Student: The target is a Uma2 family endonuclease from an unclassified Microcoleus, possibly just one domain of it.

Its sequence is: MPYSANLKFRCVRPDSTVDFDRDVKVPNYARSGIQEVWLWDLEENCLEVYRQPTINGYTSIQKFERGQQISPLAFPDFVVSIDLILG

The starting nanobody, numbered sequentially along the chain, is: QVQLQESGGGLVQPGGSLRLSCSASGSDFILLIMGWYRQALGKQRELVANIGINGRTEYIDSVKGRFTISRDNAKNMVYLQMNSLKPEDTAVYFCNALALSRDPVDLGAGYWGQGTQVTVSS

This is the structural model for those sequences.
């Protein structure tokens, strides 16, 4: 069964692309109704998870680090350890 | 779209081994977090093992040291080598994939295979 998930995964570098992803792309995803965005912050080596989109951006922003687990909103059966993503 | 096809299930005696295979077609294989889940009769589906986009692996405690998950990116395959099988390992085994997307027009998606039966019985 296909299921459509509004899940975006972005790799965020510590250089100029960090501000562009957070200041431009993520707000645009929220305005487009993307339900969940995962940003991998390479400098901090953490996963930022954005949820609850509005026209003004996401209202839920959580950071996840090694040793933590997450399930995407649309795929609650998929339990993903942050260690499987982070470098 | 990602399509998953499992194979390698069967009947085996306790202490035996099986190797499950999962072929993935469609999306970029290297952006898949892949895993194996199992569901025994009358029970909920449970995670067995995951393998990340970075190649790291994780296992539930009951299979550590007996099961090994691996991936072959050149063949778009994920494997589960199951050694020292016990009757408690009897279940339908499902391959799954979480596709991560870096492209603004592509959405992330989760996929399940159809399952392959593993039966450990003397």
């Amino acid at each position: 069964m296909p299921y459509s998930a509004n899940l975006k995964f972005r790799c965020v570098r510590p250089d100029s692309t960090v501000d562009f992803d957070r200041d431009v792309k993520v707000p645009n995803y929220a305005r487009s109704g993307i339900q969940e965005v995962w940003l991998w912050d390479l400098e901090e080596n953490c996963l930022e998870v954005y949820r609850q989109p509005t026209i003004n951006g996401y209202t839920s922003i959580q950071k996840f680090e090694r040793g933590q687990q997450i399930s995407p909103l649309a795929f609650p059966d998929f339990v993903v350890s942050i260690d499987l993503i982070l470098g | 779209q990602v399509q998953l096809q499992e194979s390698g299930g069967g009947l085996v005696q306790p202490g035996g081994s099986l190797r499950l295979s999962c072929s993935a077609s469609g999306s970029d294989f290297i952006l898949l977090i892949m895993g194996w889940y199992r569901q025994a009769l009358g029970k909920q589906r449970e995670l067995v093992a995951n393998i990340g986009i970075n190649g790291r692996t994780e296992y539930i405690d009951s299979v550590k040291g007996r099961f090994t998950i691996s991936r072959d990116n050149a063949k778009n395959m994920v494997y589960l080598q199951m050694n020292s099988l016990k009757p408690e390992d009897t279940a339908v085994y499902f391959c799954n994939a979480l596709a991560l997307s870096r492209d603004p027009v592509d959405l992330g998606a989760g996929y399940w295979g159809q399952g392959t039966q593993v039966t450990v019985s003397s």

Tutor: Every structure and every effect on binding here is a computer prediction, not a measurement.

Student: Could G52F, R102T and G110L together boost the binder's affinity for the target?

Tutor: No, they are predicted to reduce binding. In the starting binder, G52 in CDR2 grazes the target's L84, R102 in CDR3 makes a backbone hydrogen bond to the target's R10, and G110 brushes its F75 and F78. The variant has no reliable placement, so its contacts can't single out a cause. The starting sequence remains the working design.

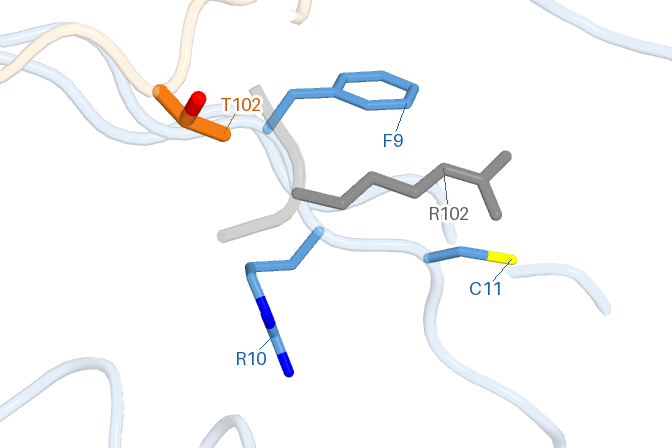
R102T is overlaid on the earlier pose near the target's F9, R10 and C11, with the old side chain gray, the new one orange and target residues blue. Here and below, any dashes link polar atoms that lie close in one sampled model; a bond that most other predictions lack is treated as absent in the text.

Student: In which direction does Y111R push binding?

Tutor: Nowhere; predicted binding stays about level. This CDR3 tyrosine only skims the target's F78, and arginine finds no lasting partner. The binder's A109 picks up contact with the target's F75, without an overall benefit, so Y111 stays.

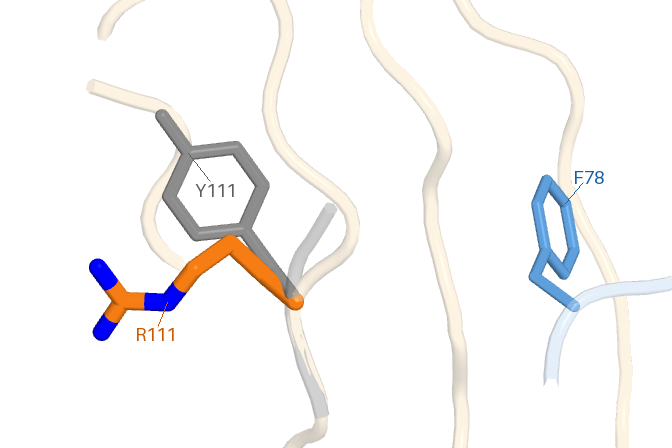
Y111R is shown with the target's F78.

Student: Is binding gained or reduced with I33L?

Tutor: Neither; it is predicted to be about the same. In CDR1, isoleucine rests on the target's I85, whereas leucine reaches its F78, V80 and L84. Meanwhile, the binder's I53 and N54 lose hydrogen bonds to the target backbone, and its L98 leaves the target's P72. The gains and losses may cancel, and I33 stays.

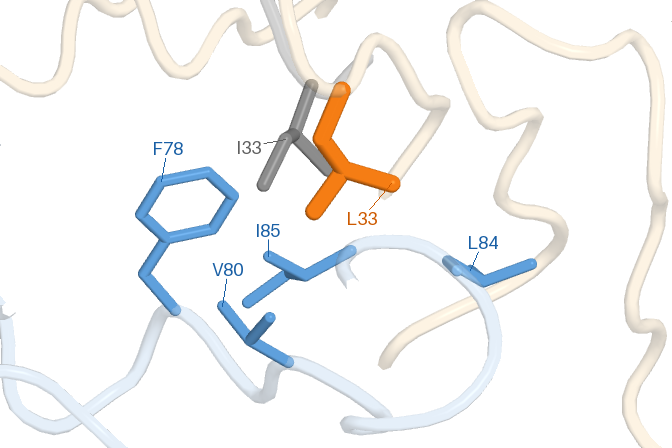
I33L is shown with the target's F78, V80, L84 and I85.

Student: Could G52A with A97P strengthen binding?

Tutor: No, the pair is predicted to weaken it and is dropped. G52 lies lightly against the target's L84, and A97 in CDR3 against its F78; the variant can't be placed with confidence. There may be no room for a side chain at 52, or proline may disrupt the backbone at the base of CDR3.

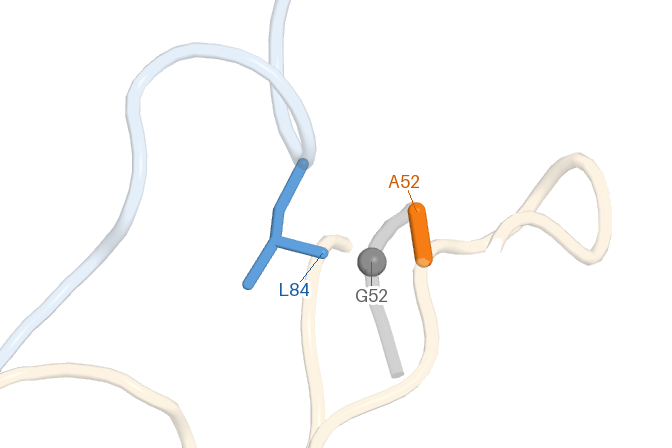
G52A is overlaid on the earlier pose beside the target's L84.

Student: Which way do P104S and G110V push binding?

Tutor: Upward, in the prediction, and this becomes the working design. Both sit in CDR3. Serine keeps proline's backbone hydrogen bond to the target's K8. Valine settles against the target's F75 and F78, which glycine hardly reached, and the binder's R56 gains hydrogen bonds to the backbone of the target's D83 and L86. A hydrophobic side chain on those rings is a plausible benefit, though neither mutation is isolated.

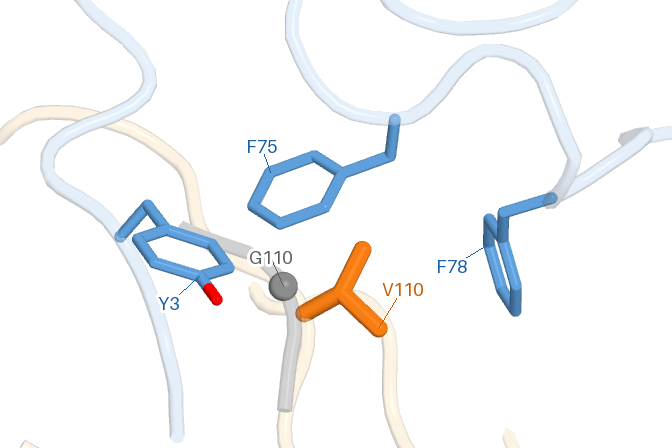
G110V is shown with the target's Y3, F75 and F78.

Student: Is binding gained or reduced with L98S and G108W?

Tutor: Reduced, by prediction, so neither is kept. In CDR3, L98 lies against the target's W38 and F78, while serine retains only F78. Tryptophan trades G108's backbone hydrogen bond with the target's L7 for contact with its L7, F9, W38 and F78. The binder shifts, making and breaking bonds elsewhere. The added bulk may not compensate for a small polar residue in leucine's hydrophobic place.

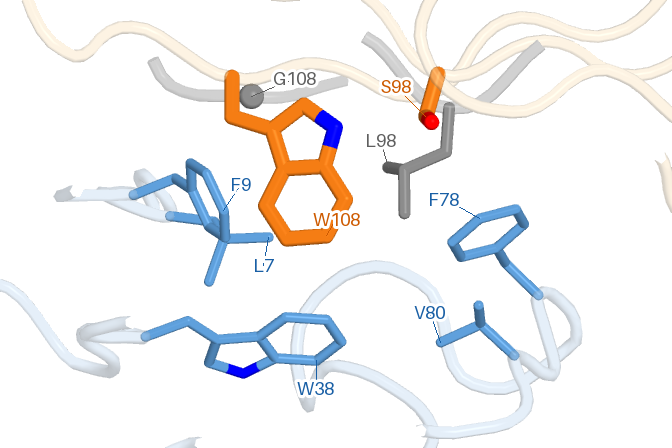
G108W and L98S are shown with the target's L7, F9, W38, F78 and V80.

Student: Could N50Y, L98R and V110S improve affinity?

Tutor: No, predicted binding falls sharply, and they are dropped. N50 in CDR2 touches the target's L84, L98 its W38 and F78, and V110 its F75 and F78. No dependable pose emerges for the variant. Putting charged and polar groups against that aromatic surface is probably costly, although the larger tyrosine could also contribute.

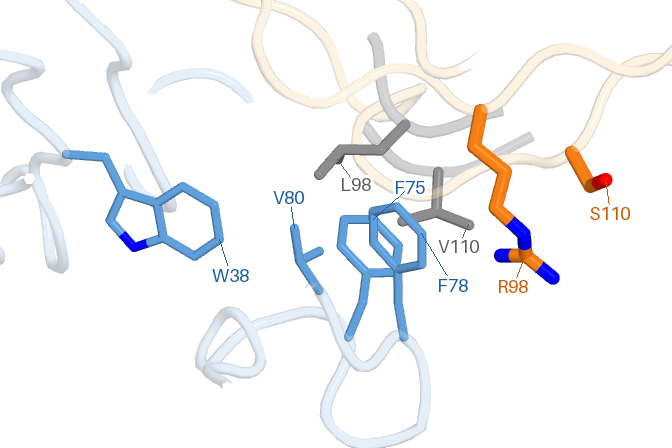
L98R and V110S are shown with the target's W38, F75, F78 and V80.

Student: Where do N96P and D106Y take binding?

Tutor: It is expected to stay put, so the working design stands. In CDR3, proline keeps N96's contact with the target's F78, but tyrosine gives up D106's backbone hydrogen bond to the target's K8. As the binder shifts, its Y37 and N50 bond to the target's V79 backbone and its R45 forms a salt bridge with the target's D77, while its R56 and S104 lose hydrogen bonds. It looks like an even trade.

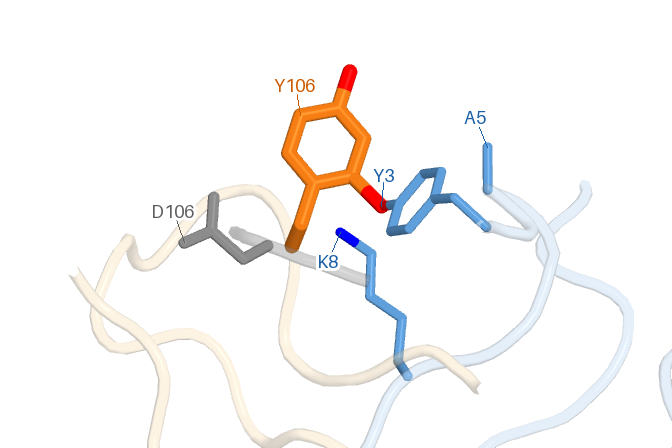
D106Y is shown with the target's Y3, A5 and K8.

Student: Do I33V, L100Y and G108R gain or lose binding?

Tutor: They are predicted to gain, and all carry forward. Residue 33 moves from the target's L84 and I85 to its V80 and L84. In CDR3, residue 100 moves from the target's F9 and W38 to its C11, and R108 loses glycine's backbone bond with the target's L7. The binder repositions, bringing its L32 onto the target's F9 and W40. That new hydrophobic contact may help, but no single mutation can take credit.

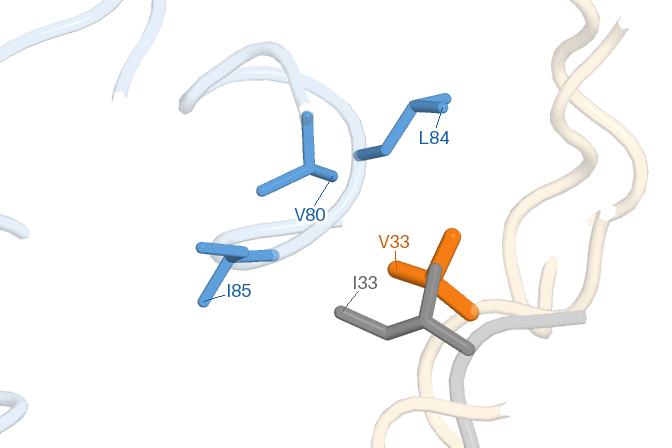
I33V is shown with the target's V80, L84 and I85.

Student: Could R56M boost binding?

Tutor: Yes, it likely does, and it joins the working design. This CDR2 arginine lies against the target's D83 and L84, but also near its positively charged R66. Methionine keeps that packing without the charge, which presumably relieves repulsion. The binder's E58 also gains a hydrogen bond to the target's S81 backbone, while its N50 leaves the target's L84.

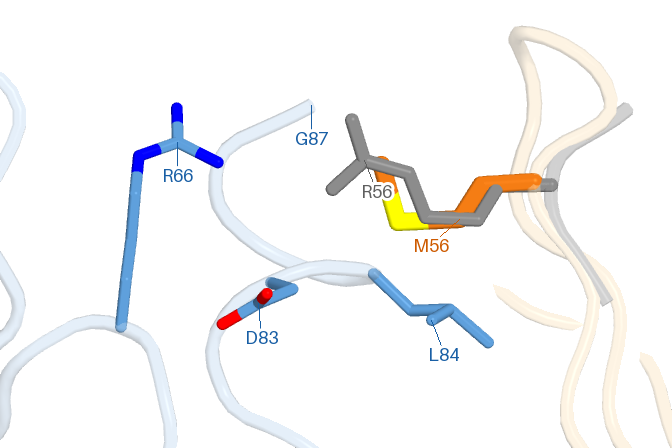
R56M is shown with the target's R66, D83, L84 and G87.

Student: In which direction do S104G, R108G and A109G push binding?

Tutor: Upward, as modelled, and all are kept. S104 loses its backbone bond to the target's K8, R108 its contact with the target's S4, and A109 its contact with the target's L7. The glycines themselves touch only lightly. However, the binder's D106 now forms a salt bridge with the target's R10 and hydrogen bonds to its Y29, also resting against that residue. A more flexible CDR3 may let the aspartate reach these partners.

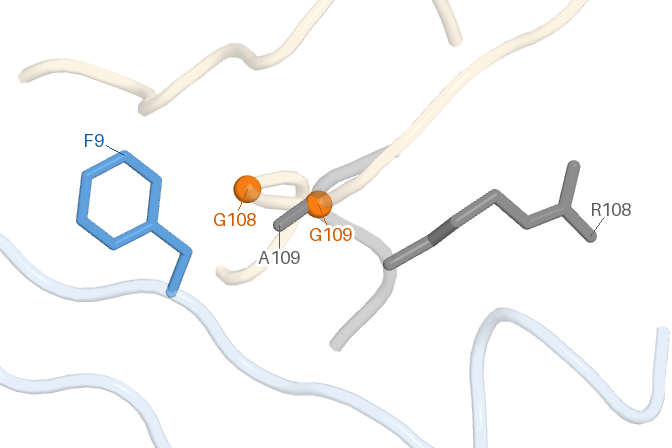
R108G and A109G are shown near the target's F9, with the old binder overlaid on the new pose.

Student: Is binding gained or reduced with L32P and I53R?

Tutor: Gained, according to the prediction, so both carry forward. In CDR1, proline keeps leucine's contacts with the target's F9 and W40 but releases its I85, which the binder's V33 picks up. Residue 53 in CDR2 has no stable partner before or after. The binder's D106 and G108 gain backbone hydrogen bonds to the target's K8 and F9, respectively. Proline may steady CDR1, but the mutated residues' own contacts don't explain the gain.

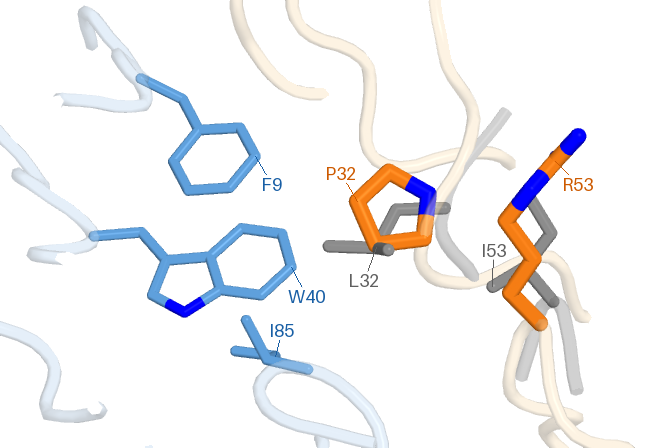
L32P and I53R are shown with the target's F9, W40 and I85.

Student: Could L98F raise affinity?

Tutor: No, it is predicted to lower it greatly, and leucine stays. Both side chains meet the target's F9 and W38, but phenylalanine contacts its F78 in place of I85. The binder's P32 also loses the target's F9 and W40, and its Y100 loses the target's C11. The rigid ring probably fits poorly and displaces its neighbours, so being hydrophobic isn't enough here.

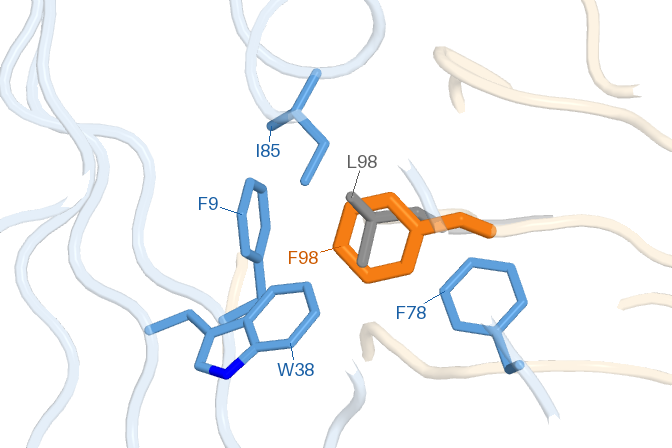
L98F is shown with the target's F9, W38, F78 and I85.

Student: Which way does V105G move binding?

Tutor: Upward, by prediction, and it enters the working design. This CDR3 valine only grazes the target's R10. With glycine there, the binder's G104 and G105 both make backbone hydrogen bonds to R10. Removing the branched side chain plausibly lets the loop bend into position.

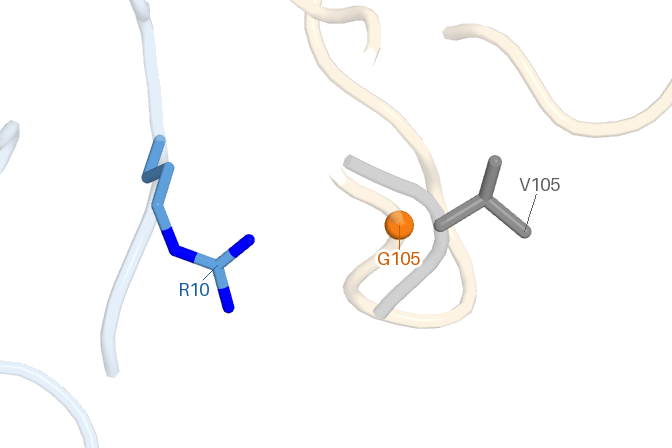
V105G is shown with the target's R10.

Student: Is binding gained or reduced with P32L, Y100L and V110Q?

Tutor: Greatly reduced, in the model, and none is kept. L32 retains proline's contacts with the target's F9 and W40. L100 retains tyrosine's with the target's F9, C11 and W40, adding R10. Glutamine, though, holds only the target's F78, where valine also covers its L7 and F75. A polar residue on that hydrophobic patch is the natural suspect, although the other mutations may share responsibility.

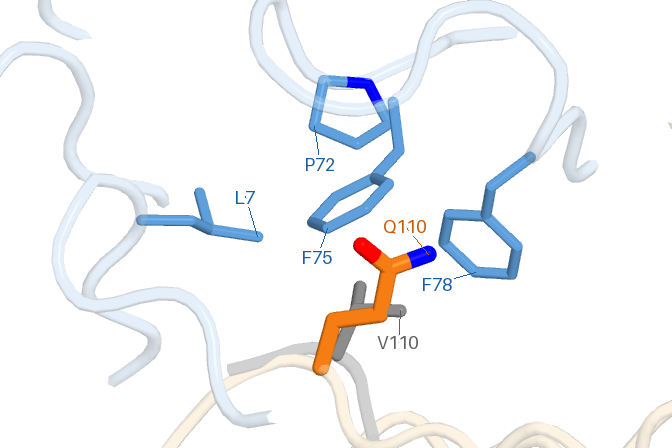
V110Q is shown with the target's L7, P72, F75 and F78.

Student: Could N54L, E58H and A99G tighten binding?

Tutor: No, they likely loosen it, so the working design stands. Residue 54 still touches the target's G87, and residue 99 in CDR3 still skims its F9. In CDR2, E58 hydrogen bonds to the side chain and backbone of the target's S81 and lies against its L84; histidine maintains none of this. That loss may explain the decline, despite the binder's N50 regaining the target's L84.

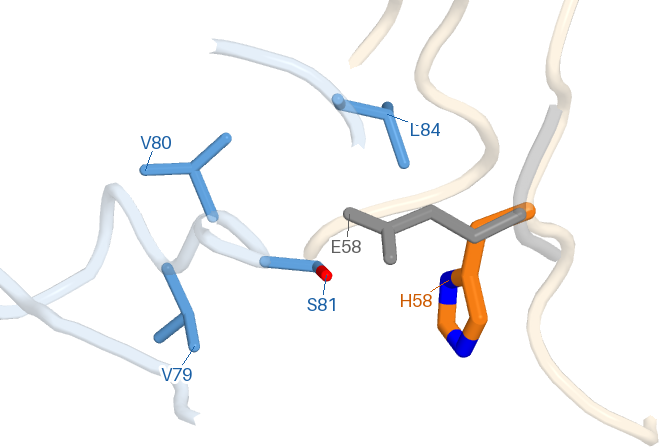
E58H is shown with the target's V79, V80, S81 and L84.

Student: In which direction do G52F, Y100F and G109T push binding?

Tutor: Steeply downward, in the prediction, and they are dropped. G52 sits close to the target's L84, Y100 against its F9, C11 and W40, and G109 near its Y3, L7 and F9. The variant has no trustworthy pose to inspect. Every design replacing G52 fares worse, suggesting tight space, but each also carries other mutations.

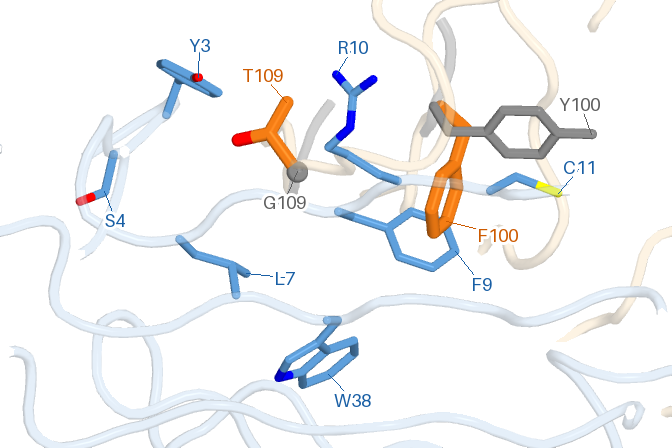
Y100F and G109T are overlaid on the earlier pose near the target's Y3, L7, F9, R10, C11 and W38.

Student: Which design comes out best overall?

Tutor: The working design reached with V105G, which has a confidently modelled interface and is predicted to bind far better than the start. It carries L32P, I33V, I53R, R56M, L100Y, P104G, V105G, A109G and G110V.

Its sequence is: QVQLQESGGGLVQPGGSLRLSCSASGSDFILPVMGWYRQALGKQRELVANIGRNGMTEYIDSVKGRFTISRDNAKNMVYLQMNSLKPEDTAVYFCNALAYSRDGGDLGGVYWGQGTQVTVSS

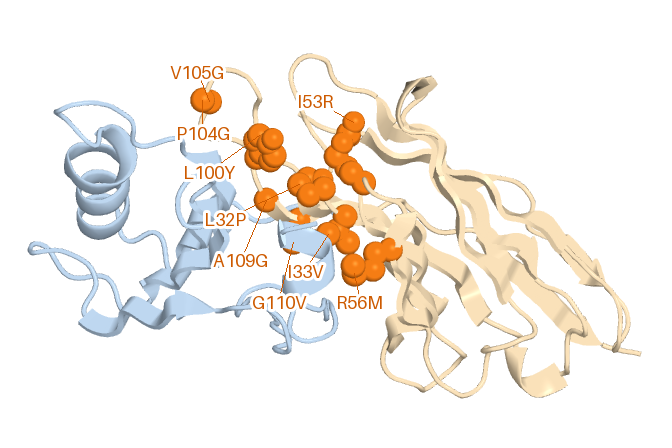
The final complex shows the target in pale blue and the binder in pale orange, with side chains that differ from the start as orange spheres.

Student: What does this target want from a binder?

Tutor: The predictions favor well-fitted hydrophobic side chains over its aromatic and aliphatic surface. The binder's L98 meets the target's F9, W38 and I85, with P32 and Y100 covering its F9 and W40. The binder's V33 lies on the target's V80, L84 and I85, and V110 and the framework's W112 on its F75 and F78.

They also favor a glycine-rich CDR3, whose backbone bonds to the target's K8, F9 and R10 while acidic D106 pairs with the target's R10 and K25. Elsewhere, the binder's E58 bonds to the target's S81, Y37 and N50 to its V79 backbone, and R45 to its D77. Uncharged methionine suits binder position 56, near the target's R66.

The clearest things to avoid in the binder are phenylalanine at 98, arginine at 56 and valine at 105. More tentatively, because those mutations come in groups, the predictions argue against polar residues at 98 or 110, replacing E58, or adding a side chain at 52.